# Designing an antibody Fv against a bacterial transcriptional repressor

The target is a bacterial transcriptional repressor: MAATSAHRVSTGERINADAKPGRLQKALENRRVRLTRQRRAILQVMDSAERHLDAGAILDRAQKIDSRVHRVTVYRTIDLLKRYGLIDELDLLHLRGDQHYYESHGPRDHIHVACLRCGKVREFESSLFEQMKAQIERDCNLKITVTRTEIGGYCESCRK

The starting Fv, numbered sequentially along each chain: VH: EVQLVESGPSLVKPSQTLSLTCSVTGDSITRGNWNWIRKFPGNKLEFMGYINRFGFTYYKPSLKSRISITRDTSKNQYFLQLNSVTAEDTATYYCARSGVGYSSGGGELHYWGQGTSVTVSS VL: DIQMTQTTSSLSASLGDGITISCRASQDVKDRLNWYQQKPDGTVKLLIYYVVLLASGVPSRFSGSGSGTDYSLTISNLEQEDIATYFCQQDYRRPWTFGGGTKLEIK

Computed backbone of the complex, before any changes:
């Protein structure tokens, strides 16, 4: 019998019993990186839905999971993940300027769509983009090895 | 270990183009951001621009009309061209790598070349 | 552009002392604050990044602190090799900018 010394977080026990290790946590475990409770909280935040968080957002969300998370732990975790190539730091300065976002590497190309006023960023995927890349390879006689696609505009709440 | 070495002329005449090469060993220039920094007489440091792992560039706005940063991935080298130089461009020029791992962001400069002194005079 | 100010241009201290070098940003740089050491021969290396992270090979007698617009580098137990000029740099908003430097002399 596996000893389930599961702990509760809010009312408060979903973390251990229901938490599945995400991709980043598994990747670090496979590299035999020791994971403290605080680092696990940070990785849980980073492995959940949004792929482009800044360090402040990561800290705030991780502190809701474990209030002992400190900024130095967040920065060390980000630094470690960048060194292993598990995340990328996005520099969307030409669309919004100045925020540093962290995104895990994925297997598919995607398009970053940003509001030029509020700075919210979302990912967009389309088979039409893949078709356009195939056409470029045919018509320009080259193999695409890198793409970076950013689209800026104004979201509904920021339009005038 | 990542190493960077600057090379190029030590003297350039006003109105000419300054051209410098950074030769990189120990990692591929297809990773991280590759920067040019200069230090003026009087010890002021200025970030000039970078070329990122994808080959896209960013230039300091005050230099944008005169600067070009390019690369040759087959030689693992990247280059600075600064057009229309004046005596105010006299400086020590450094190449430097920012960021860690495979990241395309971050401006903390983890690896620096030794620097090369360039004088602009007639 | 974000202006970085190091109001102290030079410091003199004795071996074994501690010193603190200050850096002020013209706006909040969100902990994107780095410190560099330039030796007299002109070589430059990163000491600290993200305010608080030591770069590889940097002794633990170097430390960083601060937030918002006000940041500090502390060097304890000064050694002869610490004779250098120290620069802060922000990498929050491009173009990245440096402070004017603080020269440390050891008597």
């Amino acid at each position: 019998m596996a000893a389930t010394s599961a702990h509760r977080v809010s009312t408060g026990e979903r973390i251990n019993a229901d938490a599945k290790p995400g991709r980043l946590q598994k990747a670090l475990e496979n590299r035999r990186v020791r994971l403290t409770r605080q680092r696990r909280a940070i990785l849980q935040v980073m492995d959940s839905a949004e792929r482009h968080l800044d360090a402040g957002a990561i800290l705030d969300r991780a502190q809701k999971i474990d209030s002992r998370v400190h900024r130095v732990t967040v920065y060390r975790t980000i630094d470690l993940l960048k060194r292993y190539g598990l995340i990328d730091e996005l520099d969307l300065l030409h669309l919004r300027g100045d925020q540093h976002y962290y995104e895990s590497h994925g297997p598919r190309d995607h398009i970053h769509v940003a509001c030029l006023r509020c700075g919210k960023v979302r990912e967009f995927e389309s088979s039409l983009f893949e078709q356009m890349k195939a056409q470029i390879e045919r018509d320009c006689n080259l193999k695409i090895t890198v793409t970076r696609t950013e689209i800026g505009g104004y979201c509904e709440s920021c339009r005038k | 270990e990542v190493q960077l070495v600057e090379s190029g002329p030590s003297l350039v005449k006003p109105s000419q183009t300054l051209s410098l090469t950074c030769s990189v060993t120990g990692d591929s220039i297809t990773r991280g951001n590759w920067n040019w920094i200069r230090k003026f007489p009087g010890n002021k440091l200025e970030f000039m621009g970078y070329i990122n792992r994808f080959g896209f560039t960013y230039y300091k706005p005050s230099l944008k009309s005169r600067i070009s940063i390019t690369r040759d991935t087959s030689k693992n080298q990247y280059f600075l061209q600064l057009n229309s130089v004046t005596a105010e461009d006299t400086a020590t020029y450094y190449c430097a790598r920012s960021g860690v791992g495979y990241s395309s962001g971050g401006g903390e400069l983890h690896y620096w070349g030794q620097g090369t002194s360039v004088t602009v005079s007639s | 552009d974000i202006q970085m100010t190091q109001t102290t241009s030079s410091l003199s201290a004795s071996l074994g002392d501690g010193i603190t070098i200050s850096c002020r940003a013209s706006q909040d740089v969100k902990d994107r604050l780095n410190w560099y050491q330039q030796k007299p021969d002109g070589t430059v290396k990163l000491l600290i990044y993200y305010v608080v992270l030591l770069a590889s090979g940097v002794p633990s007698r170097f430390s960083g602190s601060g937030s918002g617009t006000d940041y500090s580098l502390t060097i304890s137990n000064l050694e002869q090799e610490d004779i250098a000029t120290y620069f802060c740099q922000q990498d929050y908003r491009r173009p990245w900018t440096f402070g004017g430097g603080t020269k440390l002399e050891i008597k």

All structures and binding changes described here are computational predictions, not laboratory observations.

## Around CDR-H3 and CDR-L3

Is binding lower or higher after heavy-chain Y102→G + light-chain D91→N? The tyrosine rests against target G85, and the aspartate's backbone hydrogen-bonds to target H100.

Neither: predicted binding is essentially the same, and the starting design remains the parent. The glycine grazes target D88, and the asparagine only brushes H100. Light-chain Y92 also loses its backbone bond to H100, and heavy-chain R53 comes near the like-charged target R148. The contacts don't explain why these changes are tolerated.

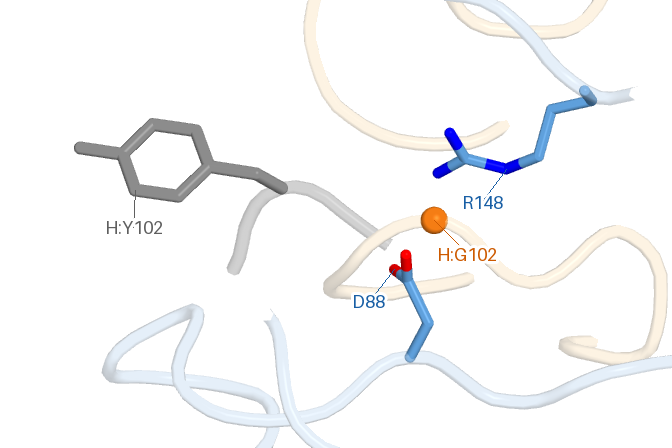
Heavy-chain Y102→G near target D88 and R148, with the parent overlaid on the new pose (old side chain gray, new orange, target residues blue). Throughout, dashed lines are the polar contacts of just the one model drawn; the text goes by what most predictions agree on, which may be fewer bonds.

True or false: heavy-chain S104→E + heavy-chain L109→F + light-chain Y92→N weakens binding? S104 makes a backbone hydrogen bond to target D88, and L109 has no lasting contact. Y92 lies against target D98 and bonds to target H100 through its backbone.

False: the variant is predicted to bind more strongly and becomes the parent. E104 pairs backbone to backbone with target E89, F109 makes no stable contact, and N92 keeps the H100 bond while giving up D98. The backbone pairing may seat CDR-H3 better, but no single mutation can take the credit.

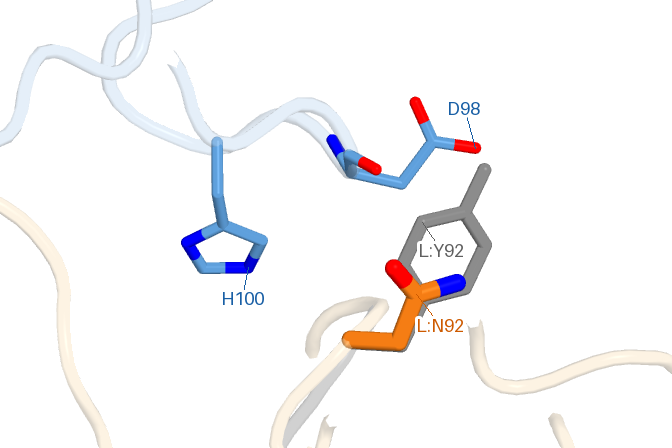
Light-chain Y92→N beside target D98 and H100, with the parent overlaid on the new pose.

In this parent, heavy-chain Y102 no longer touches the target consistently. Does the Y102→L variant bind more tightly?

No, computed binding is essentially unchanged, so the parent stays. The leucine just reaches target K82, which suggests that one largely idle side chain has replaced another.

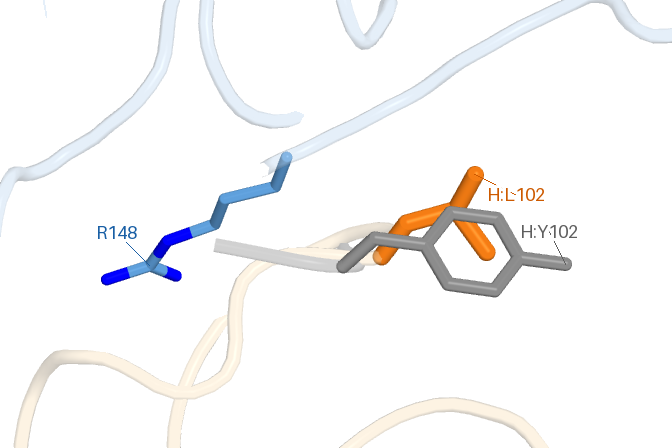
Heavy-chain Y102→L, shown with target R148.

## CDR-H3 and the CDR-L2 region

Does binding fall or rise with heavy-chain Y102→N + light-chain Y50→H? The first tyrosine has no regular partner, while the second leans on target Y75 and hydrogen-bonds to target K82.

Predicted binding rises, and both mutations carry forward. N102 hydrogen-bonds to target D88, and H50 holds on to Y75 without the K82 bond. Heavy-chain E104 also gains a bond to the backbone of target D91, and light-chain R94 settles against target H94. Together these additions may outweigh the lost bond.

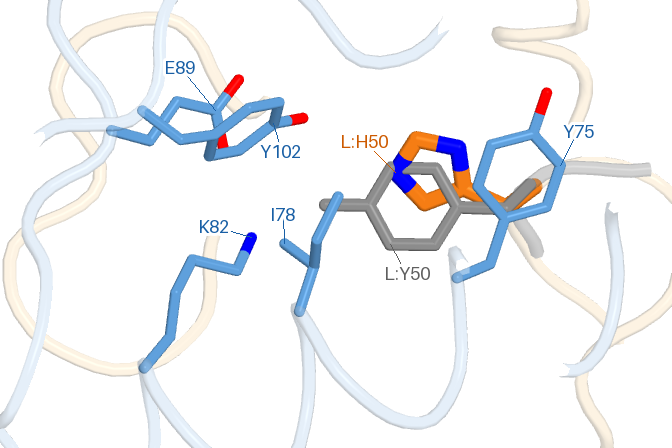
Light-chain Y50→H among target Y75, I78, K82, E89 and Y102.

True or false: heavy-chain V100→I + N102→G + E104→S makes a weaker binder? V100 sits against target K82 and R83, and N102 bonds to target D88. E104 bonds to the target backbone at E89 and D91 and forms a salt bridge with R148, although it lies near the target's acidic E150.

False: modelled binding barely shifts, and the parent is kept. I100 packs as valine does, G102 loses contact, and S104 only skims the target. New contacts may compensate, as heavy-chain Y50 bonds to target D91 and heavy-chain F56 meets R148.

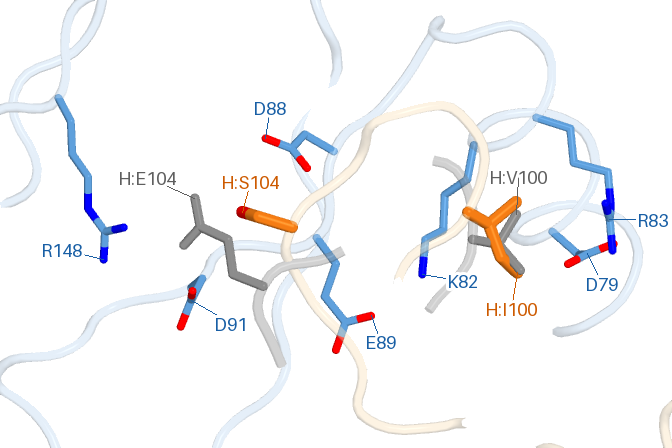
Heavy-chain E104→S and V100→I, with target residues including K82, R83, E89, D91 and R148.

Does light-chain Y49→T + V52→I tighten binding? Y49, a framework residue, presses against target D79 and hydrogen-bonds to both D79 and R83. V52 touches target V72.

No, predicted binding is far weaker, and the variant is dropped. I52 keeps V72 and adds target R71, but T49 makes no lasting contact, and heavy-chain E104 loses its bonds to the target backbone. Threonine is probably too short to replace tyrosine, though the isoleucine may share the blame.

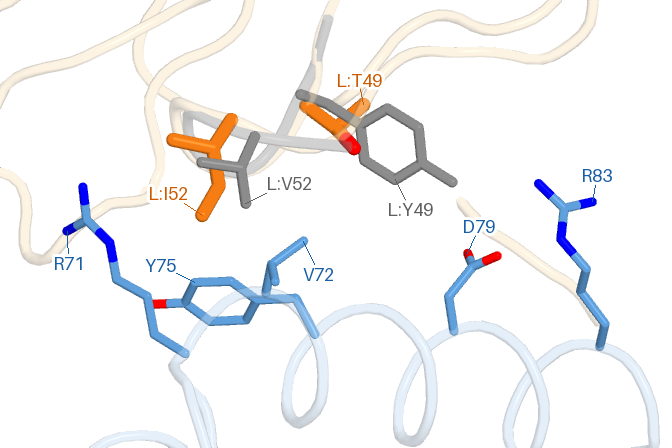
Light-chain V52→I and Y49→T facing target R71, V72, Y75, D79 and R83.

Heavy-chain G106 lightly touches target E89. Is binding lower or higher after G106→N?

It is predicted to be lower, so glycine stays. The asparagine only brushes target K82 and E89, while heavy-chain S103 loses its bond to E89 and light-chain D31 loses its packing against target R71. The loop may need glycine's small size or backbone freedom here.

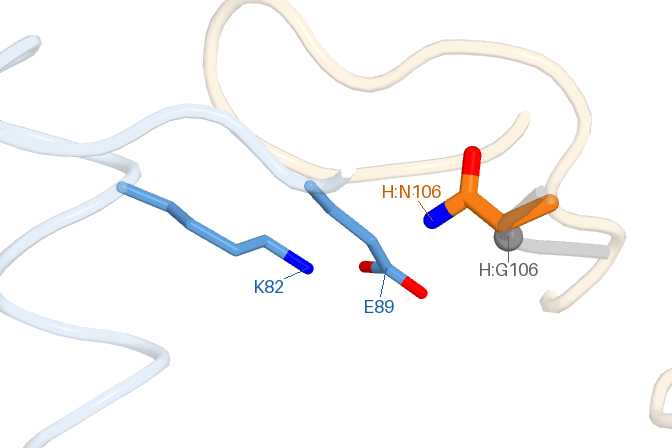
Heavy-chain G106→N beside target K82 and E89.

True or false: heavy-chain N102→F + light-chain Y49→R weakens binding? In the parent, N102 bonds to target D88, and Y49 bridges target D79 and R83.

True: computed binding is far weaker, and neither mutation is kept. The variant cannot be placed reliably on the target, so its contacts are unknown. Arginine might suit D79, but it removes the ring and could repel R83. Since heavy-chain position 102 tolerates several other residues, Y49→R is the likelier cause.

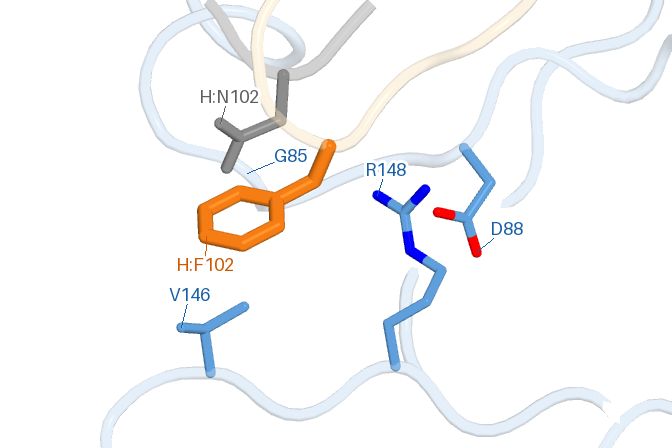
Heavy-chain N102→F, shown with target G85, D88, V146 and R148.

Does the light-chain V51→D + L53→D + N92→Y variant bind more tightly than the parent? V51 grazes target R71, L53 nestles against target Y75 and R76, and the N92 backbone bonds to target H100.

No, it is expected to bind much more weakly and is discarded. No trustworthy pose emerges. The starting design already accommodates Y92, so suspicion falls on the aspartates. Even near arginines, burying charge in place of hydrophobic side chains can be costly.

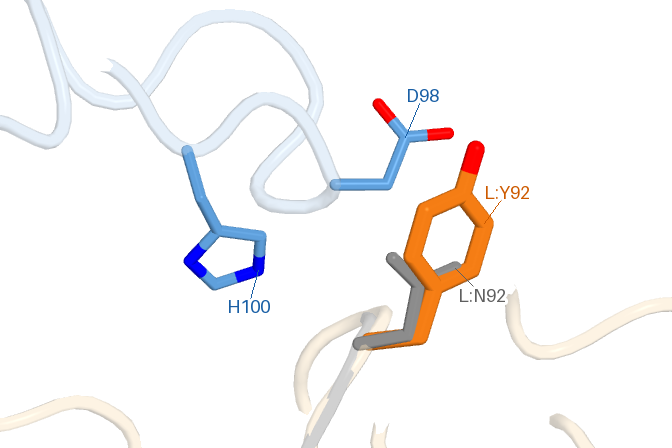
Light-chain N92→Y near target D98 and H100, with the variant overlaid on the parent's pose.

Is binding lower or higher after heavy-chain V100→S + light-chain H50→Y? The valine contacts target K82 and R83, and the histidine contacts target Y75.

Neither: the prediction is about level, and the parent stands. S100 hydrogen-bonds to target D79 and K82 while still touching R83. K82 also gains a bond from the restored tyrosine and a salt bridge from heavy-chain E108. These gains may be offset as heavy-chain N102 and E104 lose their bonds to target D88 and D91, respectively.

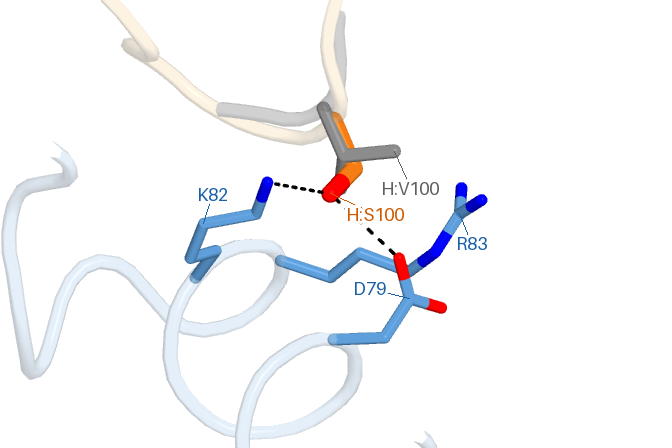
Heavy-chain V100→S among target D79, K82 and R83.

## The CDR-H2 edge

Heavy-chain F54 makes only glancing contact with target R148. True or false: F54→A weakens binding?

False: predicted binding hardly moves, and the parent is retained. The alanine has no steady partner, and heavy-chain N102 loses its bond to target D88. Neither the ring nor that bond appears to contribute much here.

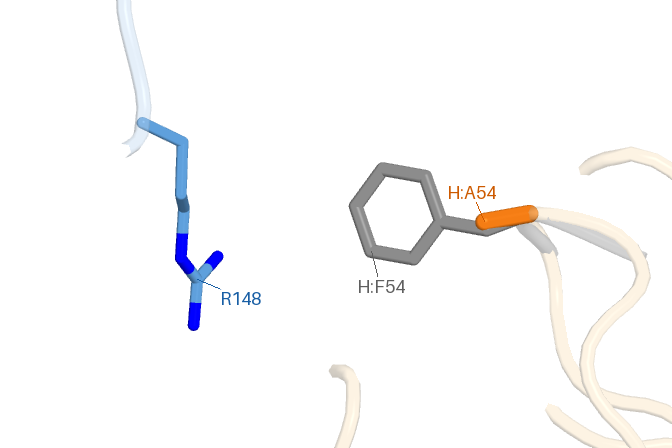
Heavy-chain F54→A near target R148.

Does heavy-chain Y50→F give tighter binding? This tyrosine only skims target D91 and H94.

Yes, the variant is modelled to bind more tightly and becomes the parent. F50 packs against target L93, although the bond from heavy-chain N102 to target D88 is lost. Removing a hydroxyl with no firm target partner plausibly lets the ring settle onto the leucine.

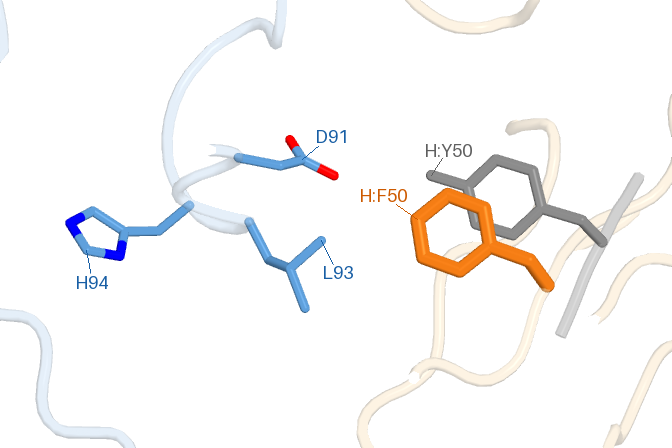
Heavy-chain Y50→F beside target D91, L93 and H94.

Does binding go down or up with heavy-chain F56→I + light-chain V51→A? F56 also rests on target L93, while V51 just reaches target R71.

Neither: computed binding is much the same, and the parent stays. Both new residues lack stable contacts. Perhaps heavy-chain F50 and light-chain R94 already cover L93 well enough.

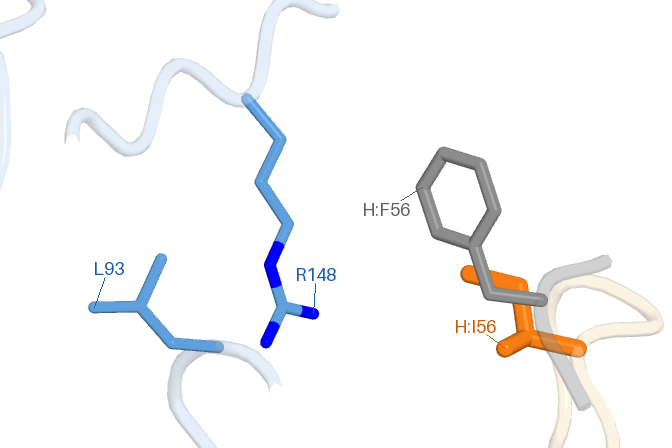
Heavy-chain F56→I with target L93 and R148.

## The target helix and CDR-L1

True or false: heavy-chain V100→F + light-chain Y49→L + light-chain V51→M makes a weaker binder? Along the target helix, V100 meets K82 and R83, Y49 bonds to D79 and R83, and V51 brushes R71.

True: predicted binding falls steeply, and the variant is set aside. F100 keeps only R83, L49 scarcely reaches D79, and M51 grazes target R71 and Y75. Leucine cannot supply tyrosine's hydrogen bonds, which probably matters, though the bulkier residues at the other two sites could also contribute.

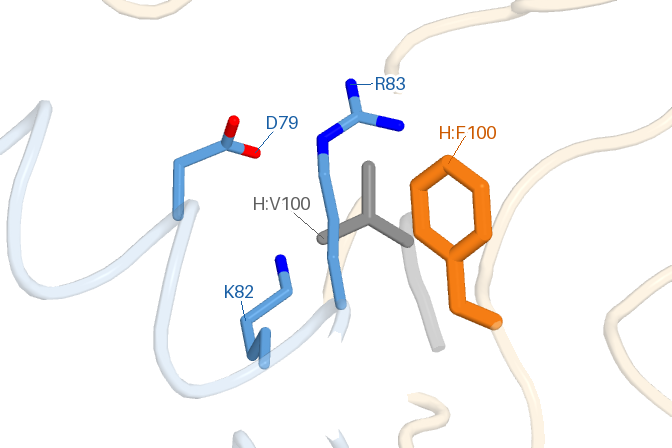
Heavy-chain V100→F next to target D79, K82 and R83.

Does light-chain D31→G + R32→S tighten binding? D31 packs against target R71 and Y75, forming a salt bridge with the first and a hydrogen bond with the second. R32 pairs with target E89, lies against target H100, and hydrogen-bonds to target H100 and Y102.

No, predicted binding is far weaker, so the parent remains. The variant has no dependable pose. Two small, neutral residues presumably cannot sustain this charged network, but their separate effects are unknown.

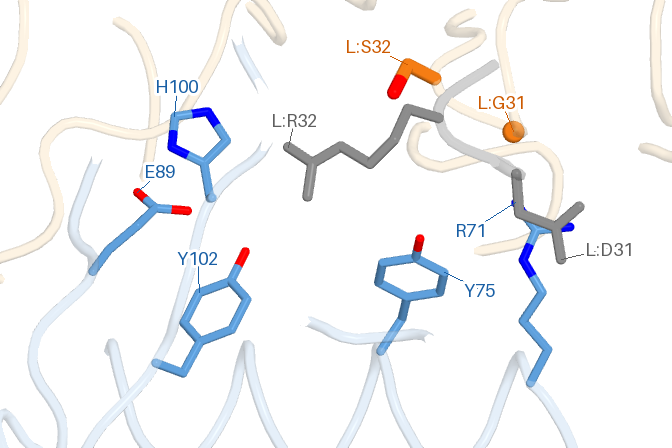
Light-chain D31→G and R32→S with target R71, Y75, E89, H100 and Y102.

## What this target wants from a binder

The best design carries heavy-chain Y50→F + Y102→N + S104→E + L109→F and light-chain Y50→H + Y92→N. It is predicted to bind far better than the start, with moderate confidence in the modelled interface.

Its sequence is: VH: EVQLVESGPSLVKPSQTLSLTCSVTGDSITRGNWNWIRKFPGNKLEFMGFINRFGFTYYKPSLKSRISITRDTSKNQYFLQLNSVTAEDTATYYCARSGVGNSEGGGEFHYWGQGTSVTVSS VL: DIQMTQTTSSLSASLGDGITISCRASQDVKDRLNWYQQKPDGTVKLLIYHVVLLASGVPSRFSGSGSGTDYSLTISNLEQEDIATYFCQQDNRRPWTFGGGTKLEIK

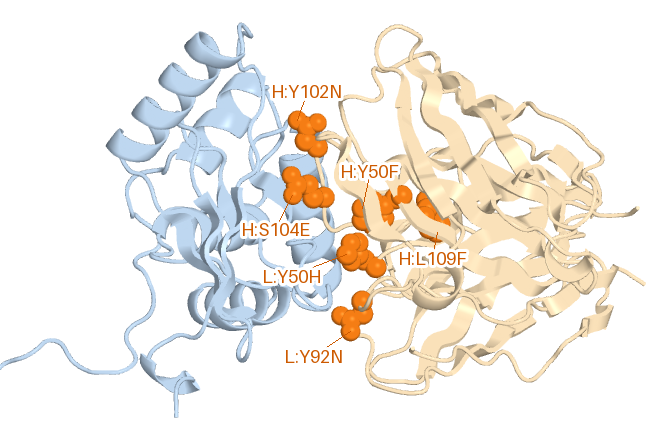
The whole final complex, with the target pale blue, the binder pale orange and side chains that differ from the start as orange spheres.

Along the target helix, the predictions favor light-chain Y49 bridging D79 and R83, a ring at light-chain position 50 against Y75, and hydrophobic light-chain V52 and L53 over V72, Y75 and R76. They also favor complementary charges, with light-chain D31 facing target R71 and light-chain R32 facing target E89. Every variant that replaces Y49, puts acids in CDR-L2 or strips those charges fares far worse, though each carries several mutations.

Along the target's E89 strand and the loop that follows, the predictions favor backbone pairing from heavy-chain E104 and G105, glycine over asparagine at heavy-chain position 106, and phenylalanine over tyrosine at heavy-chain position 50, against target L93. The last two preferences are the clearest, because each rests on a single mutation. Heavy-chain positions 54, 56 and 102 look more forgiving, and heavy-chain position 100 accepts valine, isoleucine or serine in the combinations tried.